# An antibody against a bacterial SCP2 domain-containing protein

The surface covered by this antibody Fv was a hydrophobic helix near the N-terminus of a bacterial SCP2 domain-containing protein, together with neighboring lysines and arginine-bearing strands. All structures and binding effects described here came from computation, and none was measured.

Target sequence: MKFSLLLFLIGAKLRLTGLASGEFRKLLRRERFILVIGTADGSRARTFRVGNGWARSRRGADPRADTELVWCDPETAACIMLSKNELDVYSAIGSSKLRILGNFKYAMWFMRLAG

Starting antibody: VH: QVQLVQSGAEVKKPGSSVKVSCKASGGTFSDAIISWVRQAPGQGLEWMGWILPEDGDTNYAQKFQGRVIITADESSNTAYMELNSLKSEDTAVYYCAKISTFVYDPETGTFVLYPDIWGQGTMVTVSS VL: DIVLTQTPLSLPVSLGDQASISCRSSQSVVSGFTSNYLHWYLQKPGQSPKLLIYKNSYRASGVPDRFSGSGSGTDFTLKISRVEAEDLGVYFCSQFDSDDEFTFGAGTKLELK

Folding the sequences together gives this model.
Amino acid sequence: MKFSLLLFLIGAKLRLTGLASGEFRKLLRRERFILVIGTADGSRARTFRVGNGWARSRRGADPRADTELVWCDPETAACIMLSKNELDVYSAIGSSKLRILGNFKYAMWFMRLAG
Amino acid sequence: QVQLVQSGAEVKKPGSSVKVSCKASGGTFSDAIISWVRQAPGQGLEWMGWILPEDGDTNYAQKFQGRVIITADESSNTAYMELNSLKSEDTAVYYCAKISTFVYDPETGTFVLYPDIWGQGTMVTVSS
Amino acid sequence: DIVLTQTPLSLPVSLGDQASISCRSSQSVVSGFTSNYLHWYLQKPGQSPKLLIYKNSYRASGVPDRFSGSGSGTDFTLKISRVEAEDLGVYFCSQFDSDDEFTFGAGTKLELK
């Protein structure tokens, strides 16, 4: 699966789950943050905005992001994200294939919301 | 409801190129995937490729790789399909279709993707 | 790439008959972040394809309840309980696969005897 399609679908999942579930909207009200997922060379990025019971996304990197998930390249990112294996994500962090910049709490929260 | 309106019929010579447009009306391409599908006379449907209009990223069917270019102009809500090096076998009706991303299956944790809104089709005739 | 095999390719009927169209997929497994559920389209003469059934068995908006979809895995069926004149045309099955590609069956032409 292409990385850009995967990020687009993650944004769609958050939006649709918020429309369908009052429990999910309650979780979205607990935090307010801006999170970017992108690649080290800057060729791919998507911004996710969580707050006030909503989650939204758009193409590009917002410089106001509280947290950035920076993947070494899009192919590695797609492969690991599609494995849906939490240990693969932790291994990617340990091997510097994924770098988490800024607030680590929002990275963990987002991965649970998106997963 | 979004409607997809395509450009008019075209007659082309072999070796030339065609560019078909697909414009959304009554809405936008926001959160959309746009696909192109063709149908030769009396034949079935053949998928050509899709585009994410916001990102500009594409995926092409192997058969058309290197000959097809799909683009989008988000500001005008228009997608384009260009087919190069035309042959008589490329004579077909060309459709654009919007793929709905709103269908998420929580049981499987997956998306269900299918073309749900189709343009009216554009006849492209390639003859010498 | 997946292959969708439709049978029959031509189905002559009388109005009021029950009709049954089969689609067999070469791919049986939900993979990754997208499902490979089966969808059905009707293309009437001179028109664009129109969605009838999505996600194996769900009727699209405005589709009469005489249309029903069933099946799972690799074998899928579209049934029409009482064929009406407006049901004539070509029926296509379709899937989205693990390579991010759409595939269509060859089509089944529903026509009067």

Numbering runs sequentially along each chain, without an antibody numbering scheme. Antibody residues are labeled heavy or light, and unlabeled residues belong to the target. Each round was compared with the baseline, the best design up to that point, and its edits were kept only if it improved on that design.

## The helix and its flanks

Round 1 combined heavy Asp31→Asn and Ala32→Leu in CDR-H1. The aspartate had formed a salt bridge with Arg15, and the alanine had grazed Phe8. Predicted binding was essentially unchanged, so neither edit was kept. Both new residues made only glancing contacts, suggesting that this salt bridge mattered little.

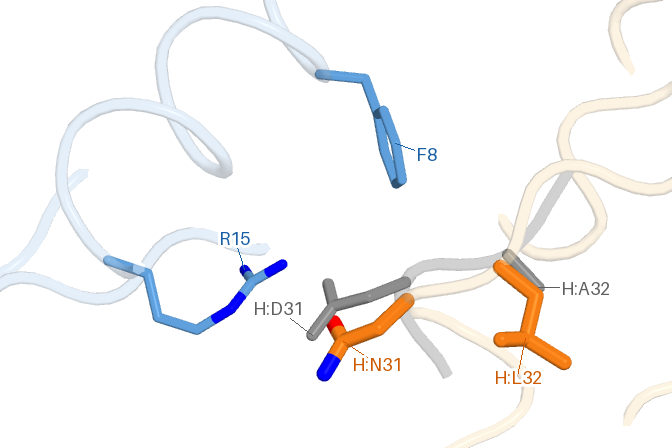
Heavy Asp31→Asn and Ala32→Leu near Phe8 and Arg15, with old side chains gray, new ones orange and target residues blue. Each close-up shows one of several predicted models, with close polar atoms joined by dashes; a bond that most other predictions lack is treated as absent in the text.

Round 2 tried heavy Ala32→Ser, beside Phe8, and heavy Pro106→Tyr, at a CDR-H3 position without steady target contact. The design was predicted to bind more tightly and became the baseline. The serine still only brushed Phe8, but the tyrosine hydrogen-bonded to Thr17. Its longer reach and hydroxyl group may explain the gain.

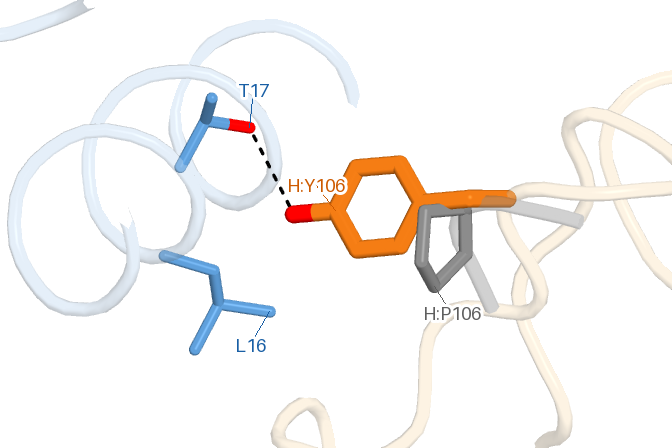
Heavy Pro106→Tyr near Leu16 and Thr17.

Round 3 introduced heavy Leu52→Arg and Phe111→Val. The leucine, in CDR-H2, had rested on Ser4, Leu5 and Phe8, and the phenylalanine, in CDR-H3, on Leu9, Ala12, Lys13 and Leu16. The pair was predicted to bind far more weakly. No reliable binding arrangement emerged, plausibly because one edit put charge against a nonpolar surface while the other removed much of its cover.

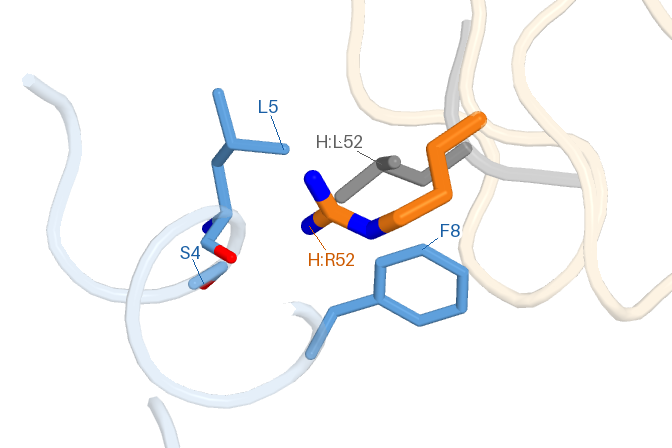
Heavy Leu52→Arg beside Ser4, Leu5 and Phe8.

In round 4, heavy Thr58→Asn altered a residue whose backbone bonded to Lys2, and heavy Tyr104→Arg replaced a ring lying against Lys13. Predicted binding weakened sharply. The backbone bond survived, but the arginine scarcely reached Lys13 and Thr17, and hydrogen bonds from heavy Tyr106 to Thr17 and heavy Gly109 to Lys84 disappeared. A positive side chain probably suited this lysine-bearing patch poorly.

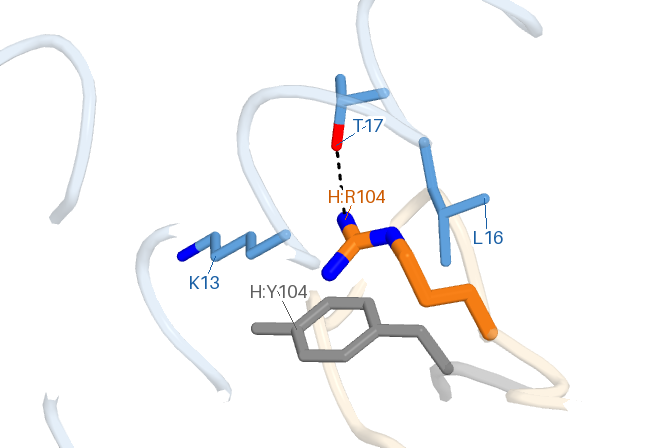
Heavy Tyr104→Arg near Lys13, Leu16 and Thr17.

Round 5 paired heavy Asp31→Gln with Tyr106→Asp, changing the partners of Arg15 and Thr17. This variant was predicted to bind more weakly. The glutamine hydrogen-bonded to Arg15, while the short aspartate found no steady partner. Since round 1 had tolerated losing the salt bridge, the second edit was the likelier cause.

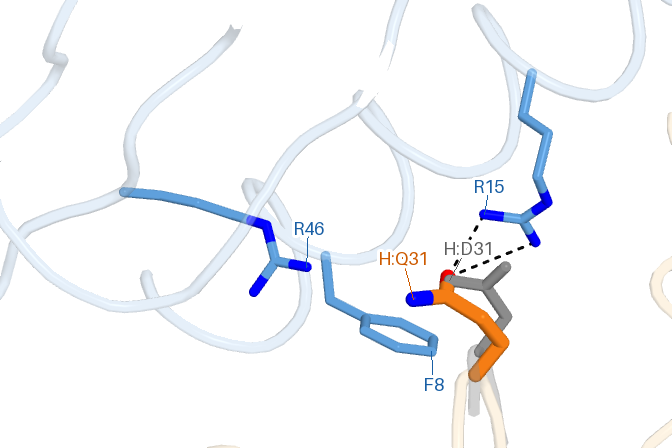
Heavy Asp31→Gln with Phe8, Arg15 and Arg46.

## The N-terminus and the basic strands

Round 6 brought heavy Asp31→Pro and Thr101→Arg together with light Ser98→Asp and Asp100→Pro. Heavy Asp31 had paired with Arg15, heavy Thr101 had grazed Phe8 and Leu16, and light Ser98 had grazed Met1. Light Asp100, in CDR-L3, had touched Met1 and Leu5 and hydrogen-bonded to the Lys2 backbone.

The design was predicted to bind much more weakly. The antibody shifted, with heavy Pro31 against Arg15, heavy Arg101 unengaged and light Asp98 barely reaching Lys2. Light Pro100 retained only Leu5, and heavy Thr58 and Asn59 lost Lys2. A loosened hold on the N-terminus may have contributed, though no edit could be singled out.

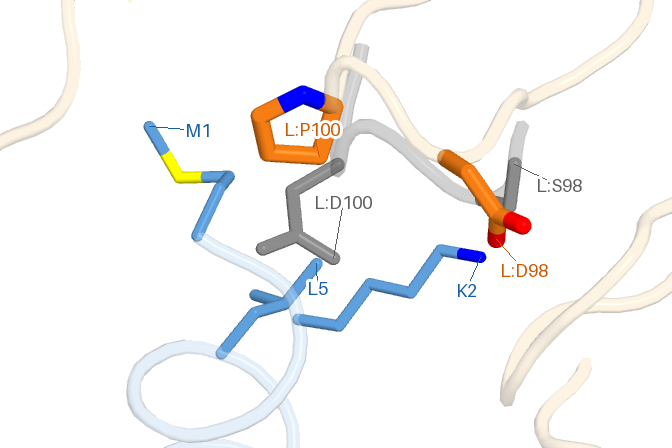
Light Asp100→Pro and Ser98→Asp near Met1, Lys2 and Leu5, with the old binder laid onto the new pose.

Round 7 tested heavy Ile33→Phe, which had packed against Phe8, and heavy Thr58→Glu, at the backbone contact with Lys2. Weaker binding was predicted. The backbone bond again persisted, but the new ring settled on Leu5 instead of Phe8, perhaps because it fitted the isoleucine's space poorly.

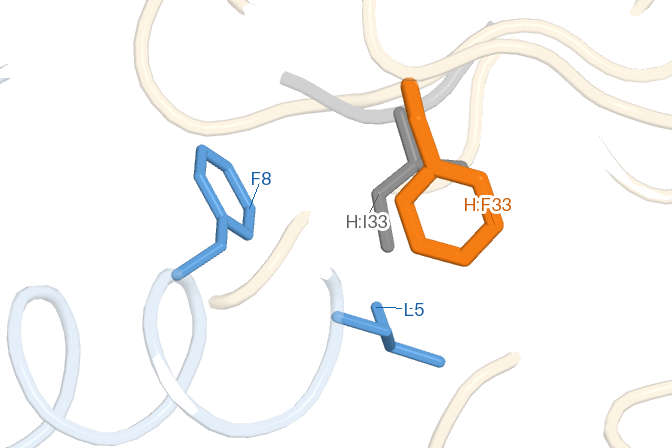
Heavy Ile33→Phe beside Leu5 and Phe8.

Round 8 made heavy Glu54→Gln and Phe102→Arg. The glutamate had formed a salt bridge with Arg46, packed against Arg58 and Arg59, and hydrogen-bonded to Arg59; the phenylalanine had touched Leu16. The design was predicted to bind about as tightly as the baseline and was set aside. The arginine only skimmed Leu16, and heavy Asp31 lost its bridge to Arg15. The glutamine, however, hydrogen-bonded to Arg46 and kept the Arg59 bonds, so a neutral polar group apparently sufficed.

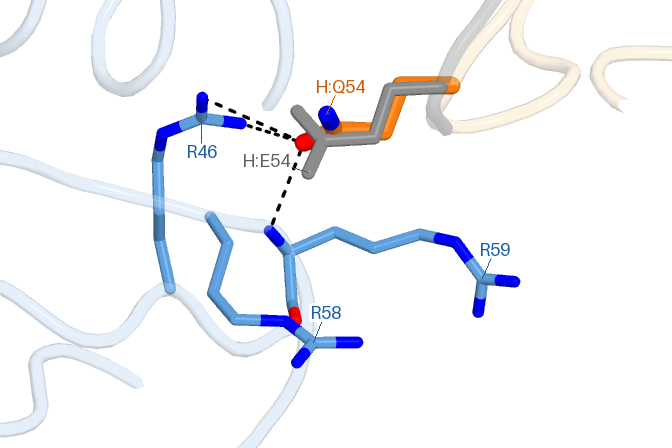
Heavy Glu54→Gln with Arg46, Arg58 and Arg59.

## The helix face and Lys84

Round 9 combined heavy Ser32→Ala, a reversion beside Phe8, with light Phe33→Asn. This CDR-L1 ring had spanned Met1, Leu6, Leu9, Ile10, Leu82 and Lys84. The result was predicted to bind more weakly. The alanine still grazed Phe8, whereas the asparagine retained only Leu6 and Leu82. A small polar group seemed a poor cover for this broad hydrophobic patch.

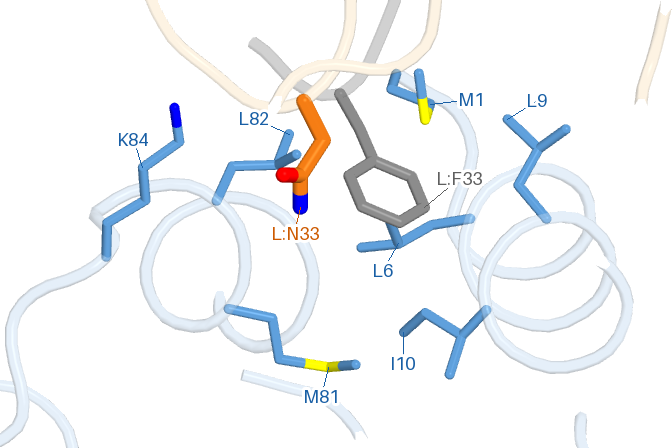
Light Phe33→Asn among Met1, Leu6, Leu9, Ile10, Leu82 and Lys84.

Round 10 comprised heavy Asp55→Glu, Gly109→Asp and Phe111→Trp, plus light Phe33→Leu. Heavy Asp55 had paired with Arg46, the heavy Gly109 backbone had bonded to Lys84, and both phenylalanines had covered the helix. Together, the edits weakened predicted binding. The heavy-chain replacements preserved their predecessors' contacts, but the light-chain leucine gave up Met1, Ile10 and Lys84 while gaining Leu5. As in round 9, losing that ring was a plausible cause.

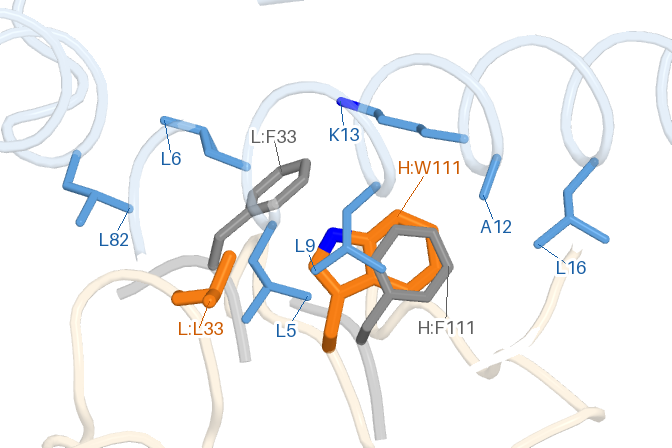
Light Phe33→Leu and heavy Phe111→Trp around Leu6, Leu9, Ala12, Lys13, Leu16 and Leu82.

Round 11 revisited heavy Gly109→Asp at the backbone bond to Lys84, now with light Glu101→Arg, which had no steady target contact. This pair was predicted to bind more tightly and entered the baseline. The aspartate kept the backbone bond, the arginine remained unengaged, and heavy Phe102 gained packing against Phe8 and Leu9. Negative charge near the target's lysines may have helped, but the contacts gave no clear explanation.

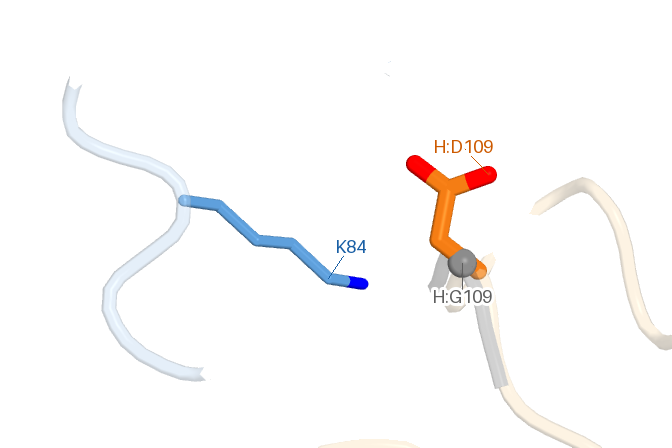
Heavy Gly109→Asp beside Lys84.

Round 12 made heavy Asp57→Ala and Phe111→Gln. The aspartate had formed a salt bridge with Lys2 and a hydrogen bond with Ser4, while the ring had covered the helix from Leu9 to Leu16. Far weaker binding was predicted, and no dependable complex could be modelled. Removing a polar anchor and a hydrophobic one together probably left too little to position the antibody.

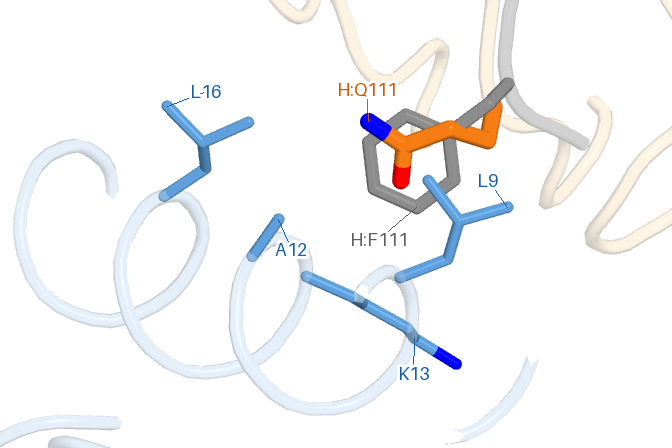
Heavy Phe111→Gln near Leu9, Ala12, Lys13 and Leu16.

## CDR-H3 along the helix

Round 13 introduced heavy Thr101→Val, Phe102→Ile, Val103→Tyr and Tyr106→Pro. In the baseline, heavy Phe102 had packed against Phe8 and Leu9, heavy Tyr106 had bonded to Thr17, and the other two had lacked steady contacts. The design was predicted to bind more tightly, and all four edits were carried forward.

Heavy Val101 now packed against Phe8, heavy Ile102 brushed Leu16, and heavy Tyr103 and Pro106 stayed clear of the target. Heavy Asp109 gained salt bridges to Lys13 and Lys84. These gains apparently outweighed several losses, including the Thr17 bond and the contact between heavy Ile33 and Phe8.

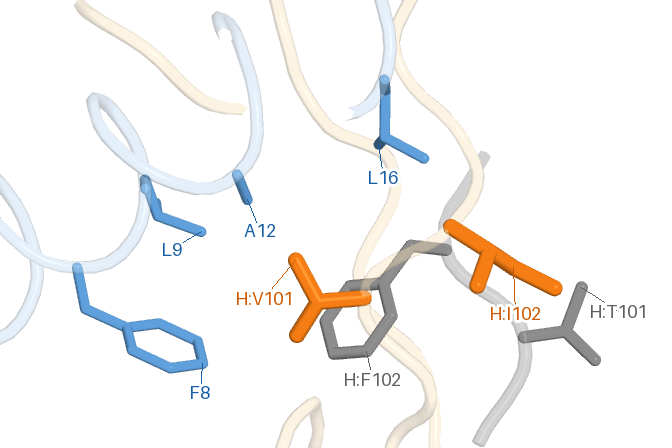
Heavy Thr101→Val and Phe102→Ile near Phe8, Leu9, Ala12 and Leu16, with the old binder laid onto the new pose.

Round 14 applied heavy Val101→Asn, at the Phe8 contact, and heavy Asp109→Thr, at the bridges to Lys13 and Lys84. The variant was predicted to bind far more weakly. The asparagine lost steady contact, and the threonine hydrogen-bonded to Lys84 but could form neither salt bridge. This supported the inferred value of the round 13 contacts without separating their contributions.

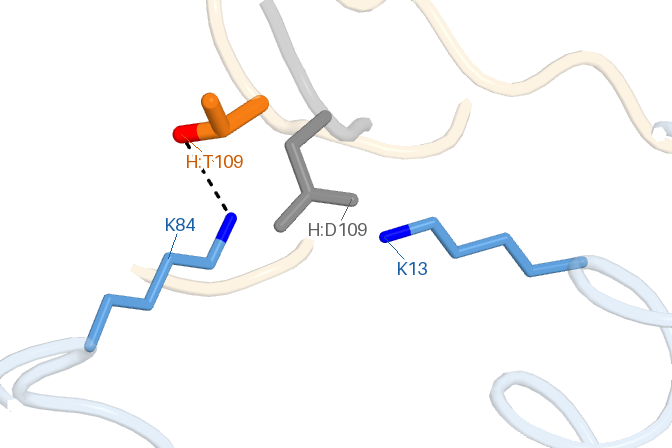
Heavy Asp109→Thr beside Lys13 and Lys84.

Round 15 joined heavy Asn59→Phe with Tyr104→Arg, replacing residues that had packed against Lys2 and Lys13, respectively. Predicted binding fell steeply. The antibody shifted, the phenylalanine met Met1, and CDR-H2 lost contacts with Ser4. The arginine lay close to Lys84, where like charges probably repelled.

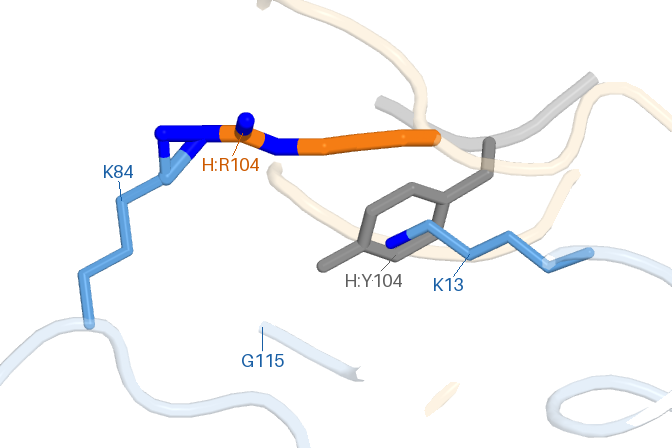
Heavy Tyr104→Arg near Lys13, Lys84 and Gly115, with the old binder laid onto the new pose.

Round 16 coupled heavy Ile102→Leu, which had barely reached Leu16, with heavy Tyr104→Arg at the Lys13 contact. This design was also predicted to bind much more weakly. Neither new residue held a steady contact, and heavy Val101 lost Phe8. The arginine had now accompanied large losses with three different partner edits, making it the likely cause, although it was never tested alone.

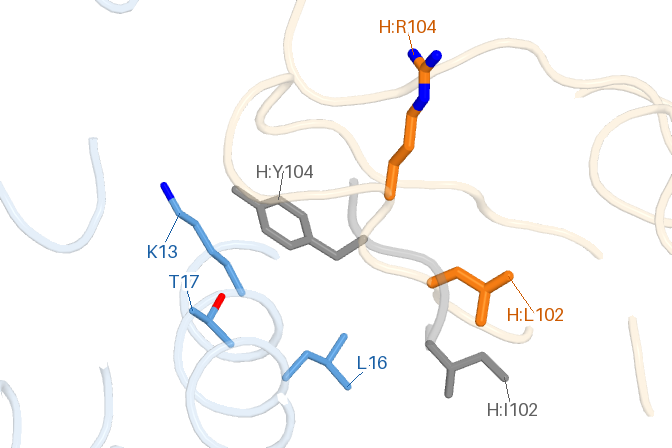
Heavy Tyr104→Arg and Ile102→Leu near Lys13, Leu16 and Thr17.

## The complete interface

The best design came from round 13 and was predicted, with a confidently modelled interface, to bind far more tightly than the starting antibody. It carried heavy Ala32→Ser, Thr101→Val, Phe102→Ile, Val103→Tyr and Gly109→Asp, plus light Glu101→Arg.

Final antibody: VH: QVQLVQSGAEVKKPGSSVKVSCKASGGTFSDSIISWVRQAPGQGLEWMGWILPEDGDTNYAQKFQGRVIITADESSNTAYMELNSLKSEDTAVYYCAKISVIYYDPETDTFVLYPDIWGQGTMVTVSS VL: DIVLTQTPLSLPVSLGDQASISCRSSQSVVSGFTSNYLHWYLQKPGQSPKLLIYKNSYRASGVPDRFSGSGSGTDFTLKISRVEAEDLGVYFCSQFDSDDRFTFGAGTKLELK

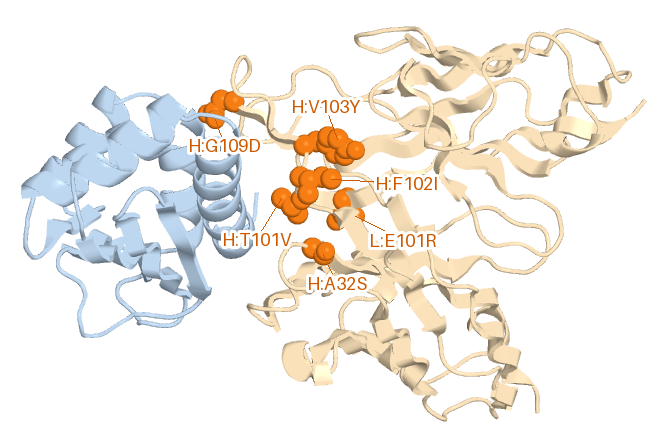
The whole final complex, with the target pale blue, the binder pale orange and side chains that differ from the start as orange spheres.

The predictions favored nonpolar cover for the helix: aromatic rings at light 33 and heavy 111 on either side of Leu9, and aliphatic side chains at heavy 52 and 101 against Phe8. Heavy Tyr104 suited Lys13, which also shared heavy Asp109 with Lys84. Around this core, they favored acidic or hydrogen-bonding groups, with heavy 54 and 55 facing Arg46, heavy Asp57 engaging Ser4 and Arg44, and light Asp100 holding the N-terminus. The contacts with Arg15 and Thr17 appeared dispensable.

Because edits always came in groups, these assignments remained inferences. The changes to avoid, according to the predictions, were shrinking the aromatic anchors, placing polar or charged groups on the hydrophobic face, and bringing arginine toward Lys13 and Lys84.